Side chains at an antibody interface with a Microvirga DUF1476 protein

The target is a DUF1476 domain-containing protein from Microvirga. The site combines helices and loops, and the binder is an antibody Fv.

Target sequence: MTLFEDRERAFEQMFAHDEEARFRALARRNRLLGQWAATQLGLKGQKADDYVNEVGRSLVAQVVDAGLVEKLRVDFEAGGVNLSEEQIRQKMAELMAVAVTQVRSSTW

Starting design: VH: QVQLVQSGAEVKKPGASVKVSCKAFGYTFTTFPIHWVRQAPGQGLEWVGWILPSRGWTRYAQKFQGRVTMTRDTSISTAYMELSRLRSDDTAVYYCARRGDPPSPNALEYWGQGTMVTVSS VL: DIQMTQSPSSVSASVGDRVTIACQASQSISDFLNWYQQRPGKAPQLLIYKASSLQSGVPSRFSGSGSGTDFTLTINSLQPEDFATYYCQQGNNFPATFGGGTKLEIK

The two are predicted to dock like this:
């Protein structure tokens, strides 16, 4: 069992019975991811905001993580950002951990 | 055959603005960023910024942030660079350039002929 | 910004000579280093991309090497048309940055 698989299983165990908290963690992760990606693309102001919203809309449209990774890969290639699919996946995992912490801290 | 054709030479006074055009031929204009690079007389090459025509995304070198605006018109496959509040040290040849086709990204394979912009009082 | 330091700034050489030009990045740029040739009054022309890959139509007497921070361009058996200015450029990070250039002059 890989470290990535261990972390994914831990996430699901933490939110097994709380769909609202799970949705809020995913929404927060996608906002953080959009902010990070906009920075990598050099976007500023309204263009950065628009991109963050574009990434956030993937959750409402029920885009799975593989589809989000592909979107970022395509956008980074177009924007000349030298990041691999593996690096994108690693960042998504890092930001999920941050999002989980933030959601848990704010529910109180 | 990829070709970039730029607008003609410009003479400007300090404080004015200049807008240089770059018309693309021989490929799908929206697919690749257009880079702008300048060269002052007797000096080296300096990257100014780029625009991705499909999305209108831009990046500018910090030195030009606030004075440069890059735009495009996809209906005529043309990119534009506008530099405002011109000063004498903006005198340079301005090139547009496009990167190579994959797998050689981030190398500037295709160059326009250059546009001389002279800023003098 | 990644600074690119190019040396020498000029070199005098004869036809048939072997010339090397060095380029050093202020931080690692992996192999995202490109070389350009510029003849007077002309736009730059891509010679080498990704440190060592020869652009189509470029004579085999040109070669590039290096990775990380230290790169070289080598011209074997210098020809009259090789007298020009040469620039390195990193494509790893925005903004793209160029070396100061090396002017190759006939002796």

All structures and changes in binding here are computed, and none has been checked by experiment. Numbering runs sequentially along each chain. Antibody residues are marked heavy or light, and unmarked residues belong to the target. Each mutant is made from, and compared with, the best design so far.

Problem: Phenylalanine goes in place of heavy Leu52, lysine in place of heavy Arg55 and leucine in place of light Asn92. The originals respectively touch Ala78, form salt bridges with Glu54 and Asp75, and make a backbone hydrogen bond to Asn82. What happens?

Solution: The modelled interaction gets weaker. The mutant cannot be placed reliably, and no single edit can be blamed.

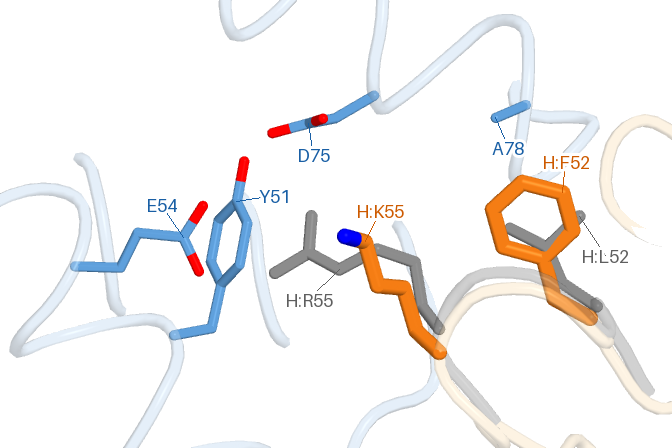
Heavy Arg55 to lysine and Leu52 to phenylalanine are overlaid on the earlier pose, old side chains gray and new orange, with target Glu54, Asp75 and Ala78 blue. In every panel, a dashed line is a polar contact in that particular model; the discussion ignores those that don't recur across predictions.

Problem: Heavy Ser104, in CDR-H3, has no lasting target contact. What does leucine in its place do?

Solution: It brings a predicted gain and is kept. Leucine makes no lasting contact either, but heavy Asn106 gains a hydrogen bond to the Gly80 backbone, suggesting an indirect effect.

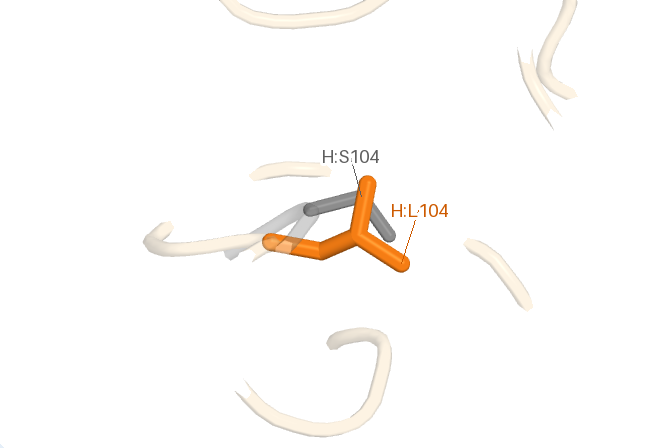
Leucine replaces heavy Ser104.

Problem: Heavy Gly56 hydrogen-bonds through its backbone to Lys47. How does aspartate in its place fare?

Solution: The modelled interaction gets stronger, and the edit is carried forward. Aspartate keeps the bond and adds a salt bridge to Lys47, the likely benefit. The links from heavy Arg55 to Asp75 and heavy Arg99 to Glu77, seen at the start, also return.

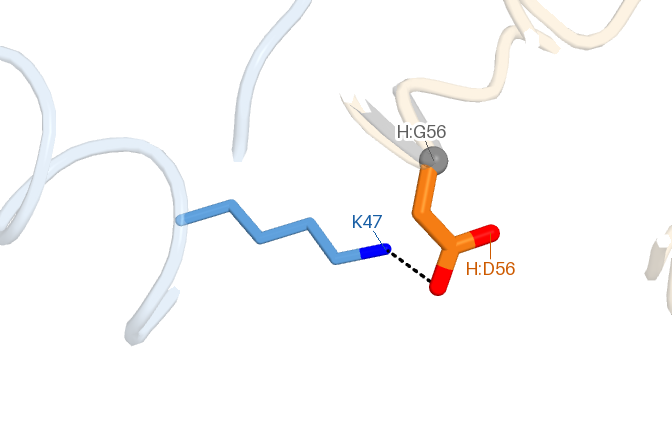
Aspartate replaces heavy Gly56 beside Lys47.

Problem: Heavy Arg59 hydrogen-bonds to the Gln40 backbone and rests against Leu41 and Gly42. What follows from tyrosine in its place?

Solution: The predicted loss is large, with no dependable pose. A rigid ring probably cannot reproduce arginine's flexible reach to the backbone.

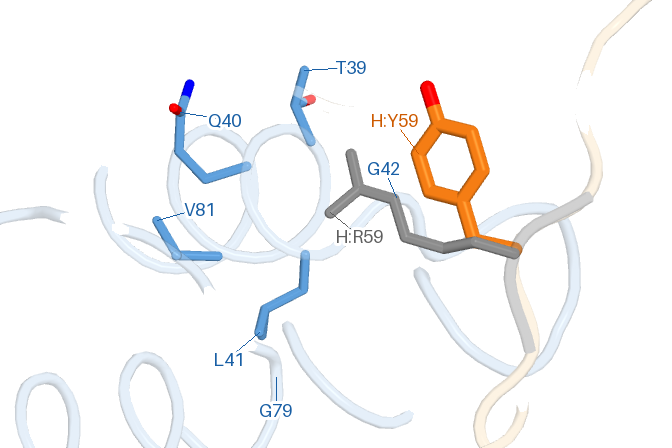
Tyrosine replaces heavy Arg59 near Gln40, Leu41 and Gly42.

Problem: Heavy Arg55 pairs with Glu54 and Asp75, close to the positive Lys71. What about lysine in its place, alone?

Solution: This is predicted to be damaging. Lysine only grazes Asp75 and both salt bridges go, although heavy Arg59 gains a bond to the Leu41 backbone. Spanning two carboxylates seems to need arginine's broad guanidinium group.

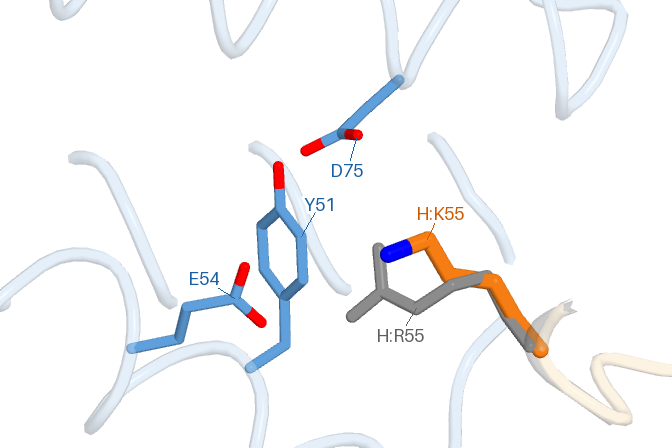
Lysine replaces heavy Arg55 near Glu54 and Asp75.

Problem: Histidines go in place of heavy Arg55 and heavy Asn106, and tyrosine in place of heavy Arg99. The originals respectively engage the acidic pair, the Gly80 backbone and the Glu77 backbone. What results?

Solution: The modelled interaction gets much weaker, and its geometry is uncertain. Disturbing three polar contacts may explain this, but their shares cannot be separated.

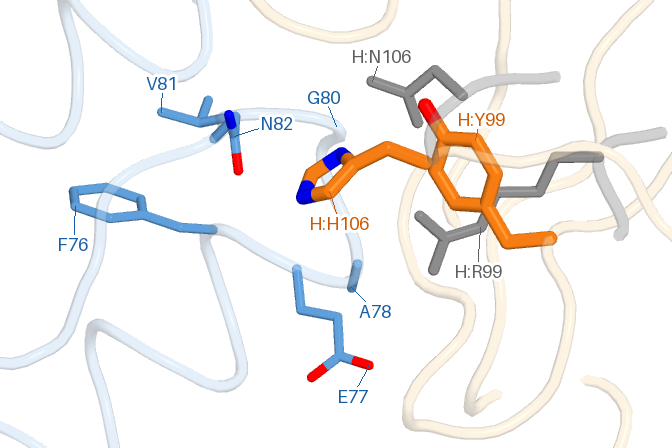
Histidine replaces heavy Asn106 and tyrosine heavy Arg99, near Glu77, Gly80 and Asn82.

Problem: Heavy Leu52 lies against Ala78. How does methionine in its place compare?

Solution: A large loss is predicted. Methionine still meets Ala78, so the contacts do not explain the result.

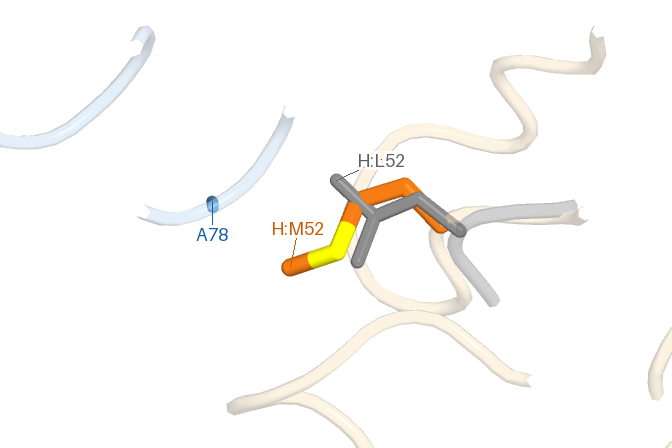
Methionine replaces heavy Leu52 beside Ala78.

Problem: Light Gly91, in CDR-L3, makes a backbone hydrogen bond to Asn82. What does threonine in its place do?

Solution: It is predicted to be very damaging. Threonine hardly reaches Asn82, and heavy Arg99 loses its bond to Glu77. A side chain here may crowd or reshape the loop.

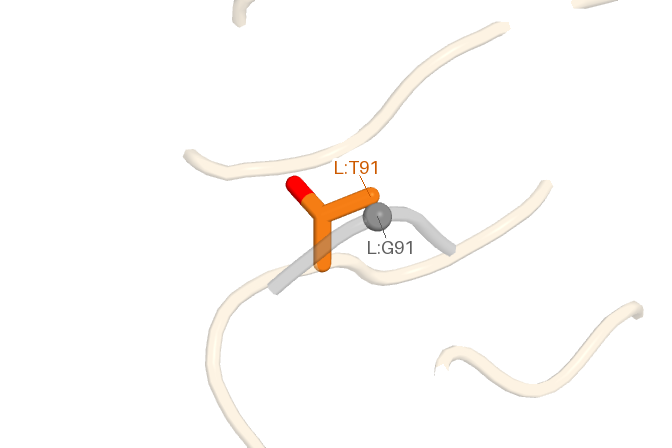
Threonine replaces light Gly91.

Problem: Phenylalanine goes in place of heavy Arg55, leucine in place of heavy Arg59 and aspartate in place of light Gly91. The originals bond to the acidic pair, Gln40 and Asn82, respectively. What is the effect?

Solution: There is a large predicted loss, and no trustworthy pose emerges. Hydrophobic side chains cannot supply the arginines' polar bonds, though any of the edits could contribute.

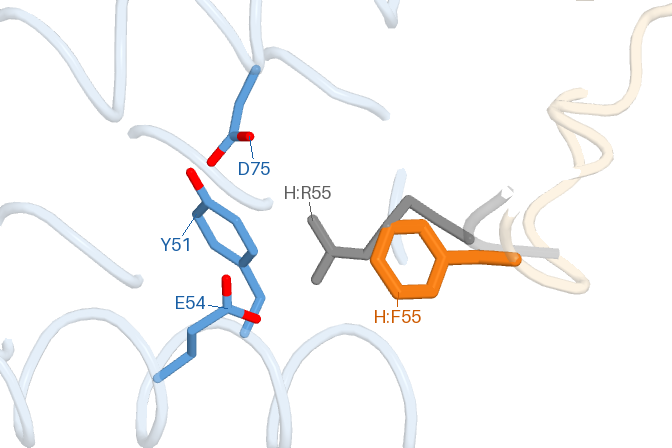
Phenylalanine replaces heavy Arg55, overlaid on the earlier pose near Glu54 and Asp75.

Problem: Light Phe94 sits against Gly80. What happens with histidine in its place?

Solution: The modelled interaction gets far weaker. Histidine hydrogen-bonds to the Gly79 backbone but gives up the packing on Gly80, which apparently matters more.

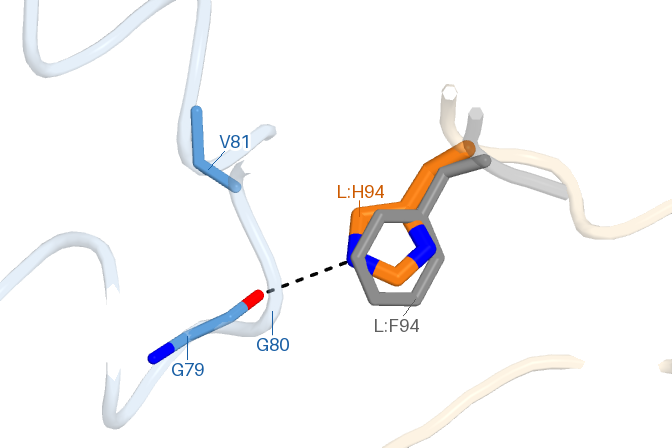
Histidine replaces light Phe94 near Gly79 and Gly80.

Problem: Isoleucine goes in place of heavy Asp56, asparagine in place of heavy Arg59 and leucine in place of light Gly91. The originals respectively contact Lys47, Gln40 through Gly42, and Asn82. How does this mutant fare?

Solution: The combination is predicted to be very damaging. The Lys47 salt bridge goes, asparagine bonds to Gly42 instead of Gln40, and leucine only brushes Gly80 and Asn82. Light Asn92 loses its bond to Asn82, and light Phe94 shifts from Gly80 to Leu41. Several disruptions probably add up.

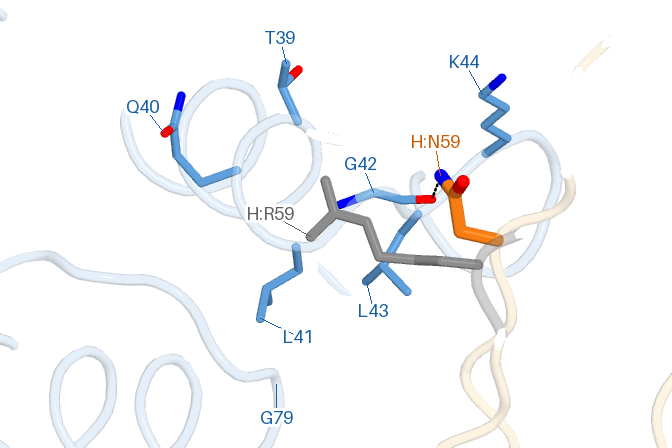
Asparagine replaces heavy Arg59 near Gln40, Leu41 and Gly42.

Problem: What about glutamine in place of heavy Arg59, the partner of Gln40, Leu41 and Gly42?

Solution: A large predicted loss follows. Glutamine misses the Gln40 bond and merely skims Leu41 and Gly42, while light Asn92 loses its bond to Asn82. Polarity without arginine's length and charge seems insufficient.

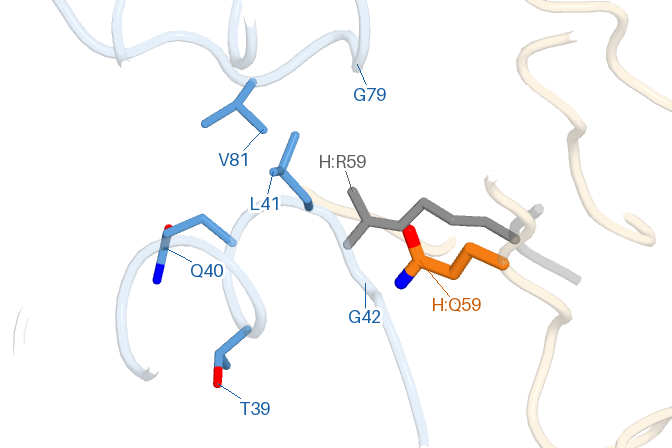
Glutamine replaces heavy Arg59 near Gln40, Leu41 and Gly42.

Problem: Glutamate goes in place of light Gly91, whose backbone bonds to Asn82. What changes?

Solution: The modelled interaction gets much weaker. That bond survives, but heavy Arg99, heavy Asn106 and light Asn92 lose theirs, again suggesting that a side chain here displaces its neighbours.

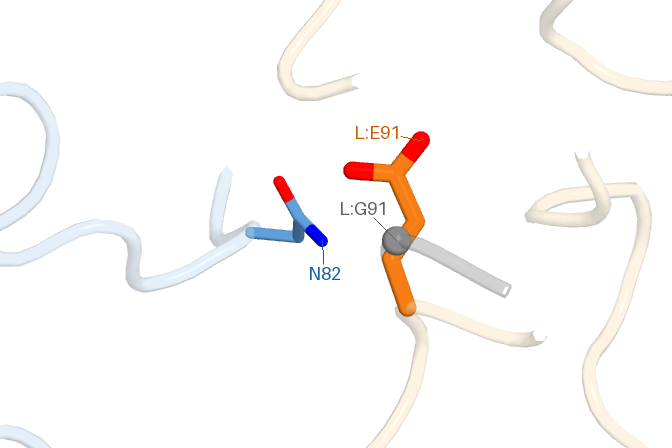
Glutamate replaces light Gly91 beside Asn82.

Problem: Heavy Pro102 just grazes Glu77. What does lysine in its place do?

Solution: It is predicted to be advantageous and is kept. Lysine finds no stable partner, but heavy Pro103 now meets Glu77, heavy Leu104 meets Asn82, and heavy Arg59 bonds to the Leu41 backbone. Heavy Arg99 loses its Glu77 bond, and light Gly91 and light Asn92 lose their backbone bonds to Asn82. CDR-H3 may settle into a better fit without this proline.

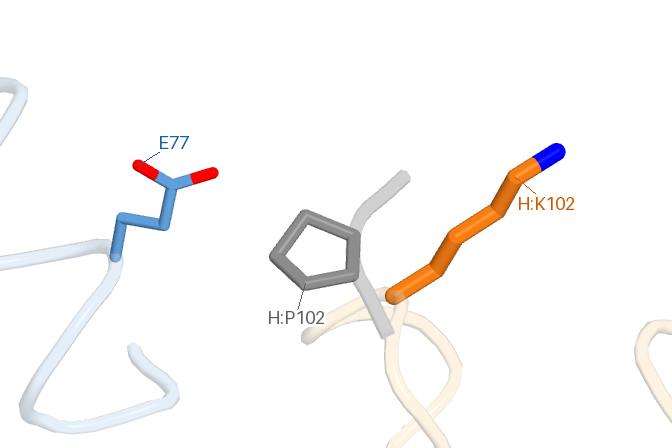
Lysine replaces heavy Pro102 near Glu77.

Problem: Heavy Trp57 nestles against Leu41, Leu43, Tyr51 and Asp75. How does phenylalanine in its place compare?

Solution: The predicted loss is large. Phenylalanine retains only Leu43 and Tyr51, and heavy Arg59 loses its Leu41 bond, though heavy Asn106 gains packing on Gly80. The smaller ring probably underfills this patch.

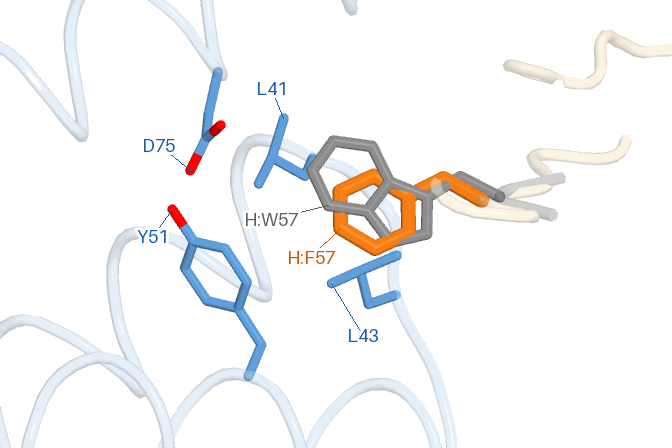
Phenylalanine replaces heavy Trp57 among Leu41, Leu43, Tyr51 and Asp75.

Problem: Serine goes in place of heavy Leu104, aspartate in place of light Asn92 and glycine in place of light Asn93. The first two originals contact Asn82, while the third has no regular partner. What results?

Solution: The set is predicted to be tolerated, with little change, and is not carried forward. Serine leaves Asn82 and heavy Pro103 leaves Glu77. Meanwhile, light Asp92 and light Gly91 make backbone bonds to Asn82, and heavy Pro105 meets Gly80. These changes may cancel.

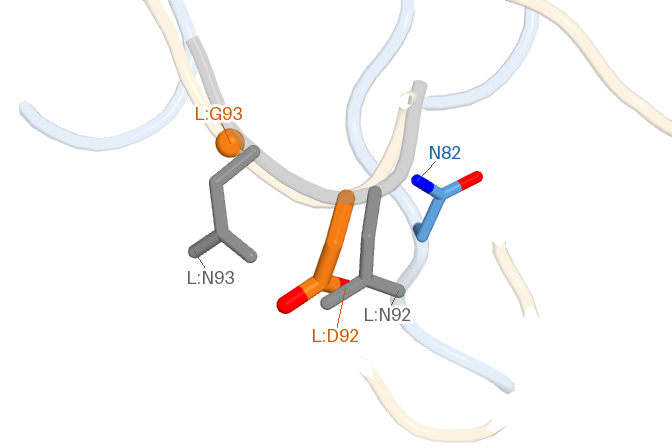
Aspartate replaces light Asn92 and glycine light Asn93, near Asn82.

Problem: Aspartate goes in place of light Asn92, tyrosine in place of light Phe94 and leucine in place of light Ala96. The first original bonds to Asn82, the second covers Gly80, and the third has no lasting contact. What happens?

Solution: The modelled interaction gets stronger, and all three edits are kept. Aspartate still bonds to Asn82, leucine has no steady partner, and tyrosine covers Gly79 and Gly80 while hydrogen-bonding to the Gly79 backbone. Heavy Arg59 lets go of Leu41. Tyrosine's combination of packing and bonding is a plausible cause, but no mutant isolates it.

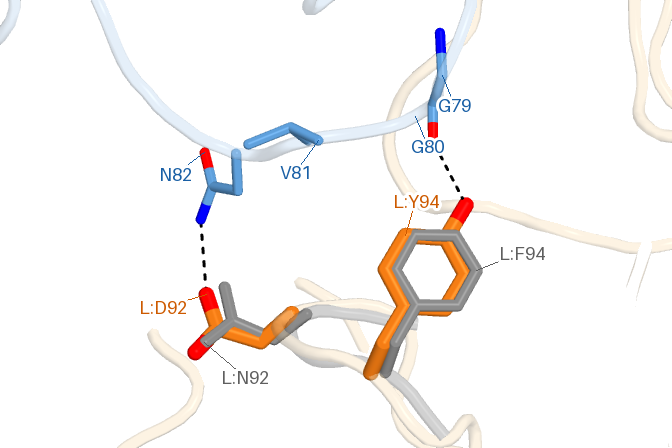
Tyrosine replaces light Phe94 and aspartate light Asn92, near Gly79, Gly80 and Asn82.

Problem: Light Tyr94 engages Gly79 and Gly80. What follows from threonine in its place?

Solution: This is predicted to be very damaging. Threonine holds neither glycine, heavy Asn106 loses its Gly80 bond, and heavy Asp56 loses its packing against Lys47. A hydroxyl on so short a side chain probably cannot reach the loop.

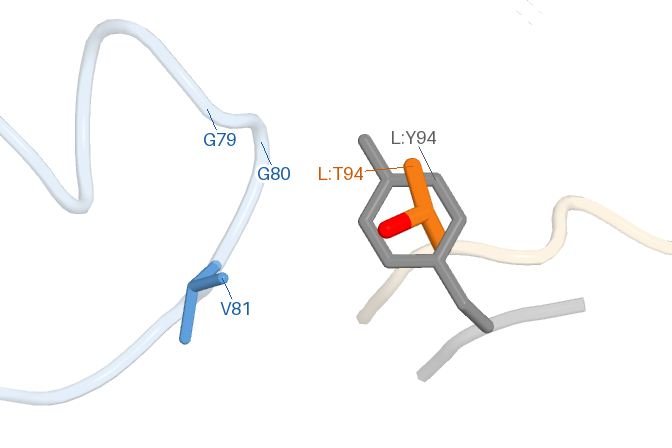
Threonine replaces light Tyr94 near Gly79 and Gly80.

The best design overall carries heavy Asp56, Lys102 and Leu104 with light Asp92, Tyr94 and Leu96. It shows a large predicted gain over the start, and its interface is modelled with confidence.

Final design: VH: QVQLVQSGAEVKKPGASVKVSCKAFGYTFTTFPIHWVRQAPGQGLEWVGWILPSRDWTRYAQKFQGRVTMTRDTSISTAYMELSRLRSDDTAVYYCARRGDKPLPNALEYWGQGTMVTVSS VL: DIQMTQSPSSVSASVGDRVTIACQASQSISDFLNWYQQRPGKAPQLLIYKASSLQSGVPSRFSGSGSGTDFTLTINSLQPEDFATYYCQQGDNYPLTFGGGTKLEIK

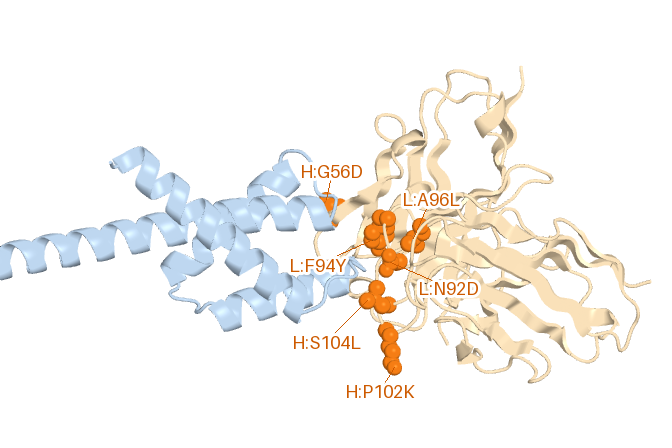
The final complex has the target pale blue, the binder pale orange and side chains changed from the start as orange spheres.

The predictions favor a binder anchored by CDR-H2, with arginine at heavy 55 for Glu54 and Asp75, aspartate at heavy 56 for Lys47, tryptophan at heavy 57 for the patch around Tyr51, and arginine at heavy 59 for the Gln40 backbone. Along Ala78 to Asn82, they favor leucine at heavy 52, a phenylalanine or tyrosine ring at light 94, and a hydrogen-bonding asparagine or aspartate at light 92. In CDR-H3, lysine at heavy 102 and leucine at heavy 104 appear to help through loop fit. The predictions argue against adding a side chain at light Gly91, shrinking the aromatic contacts, or assuming that a similar residue, such as lysine for arginine or methionine for leucine, will do the same job.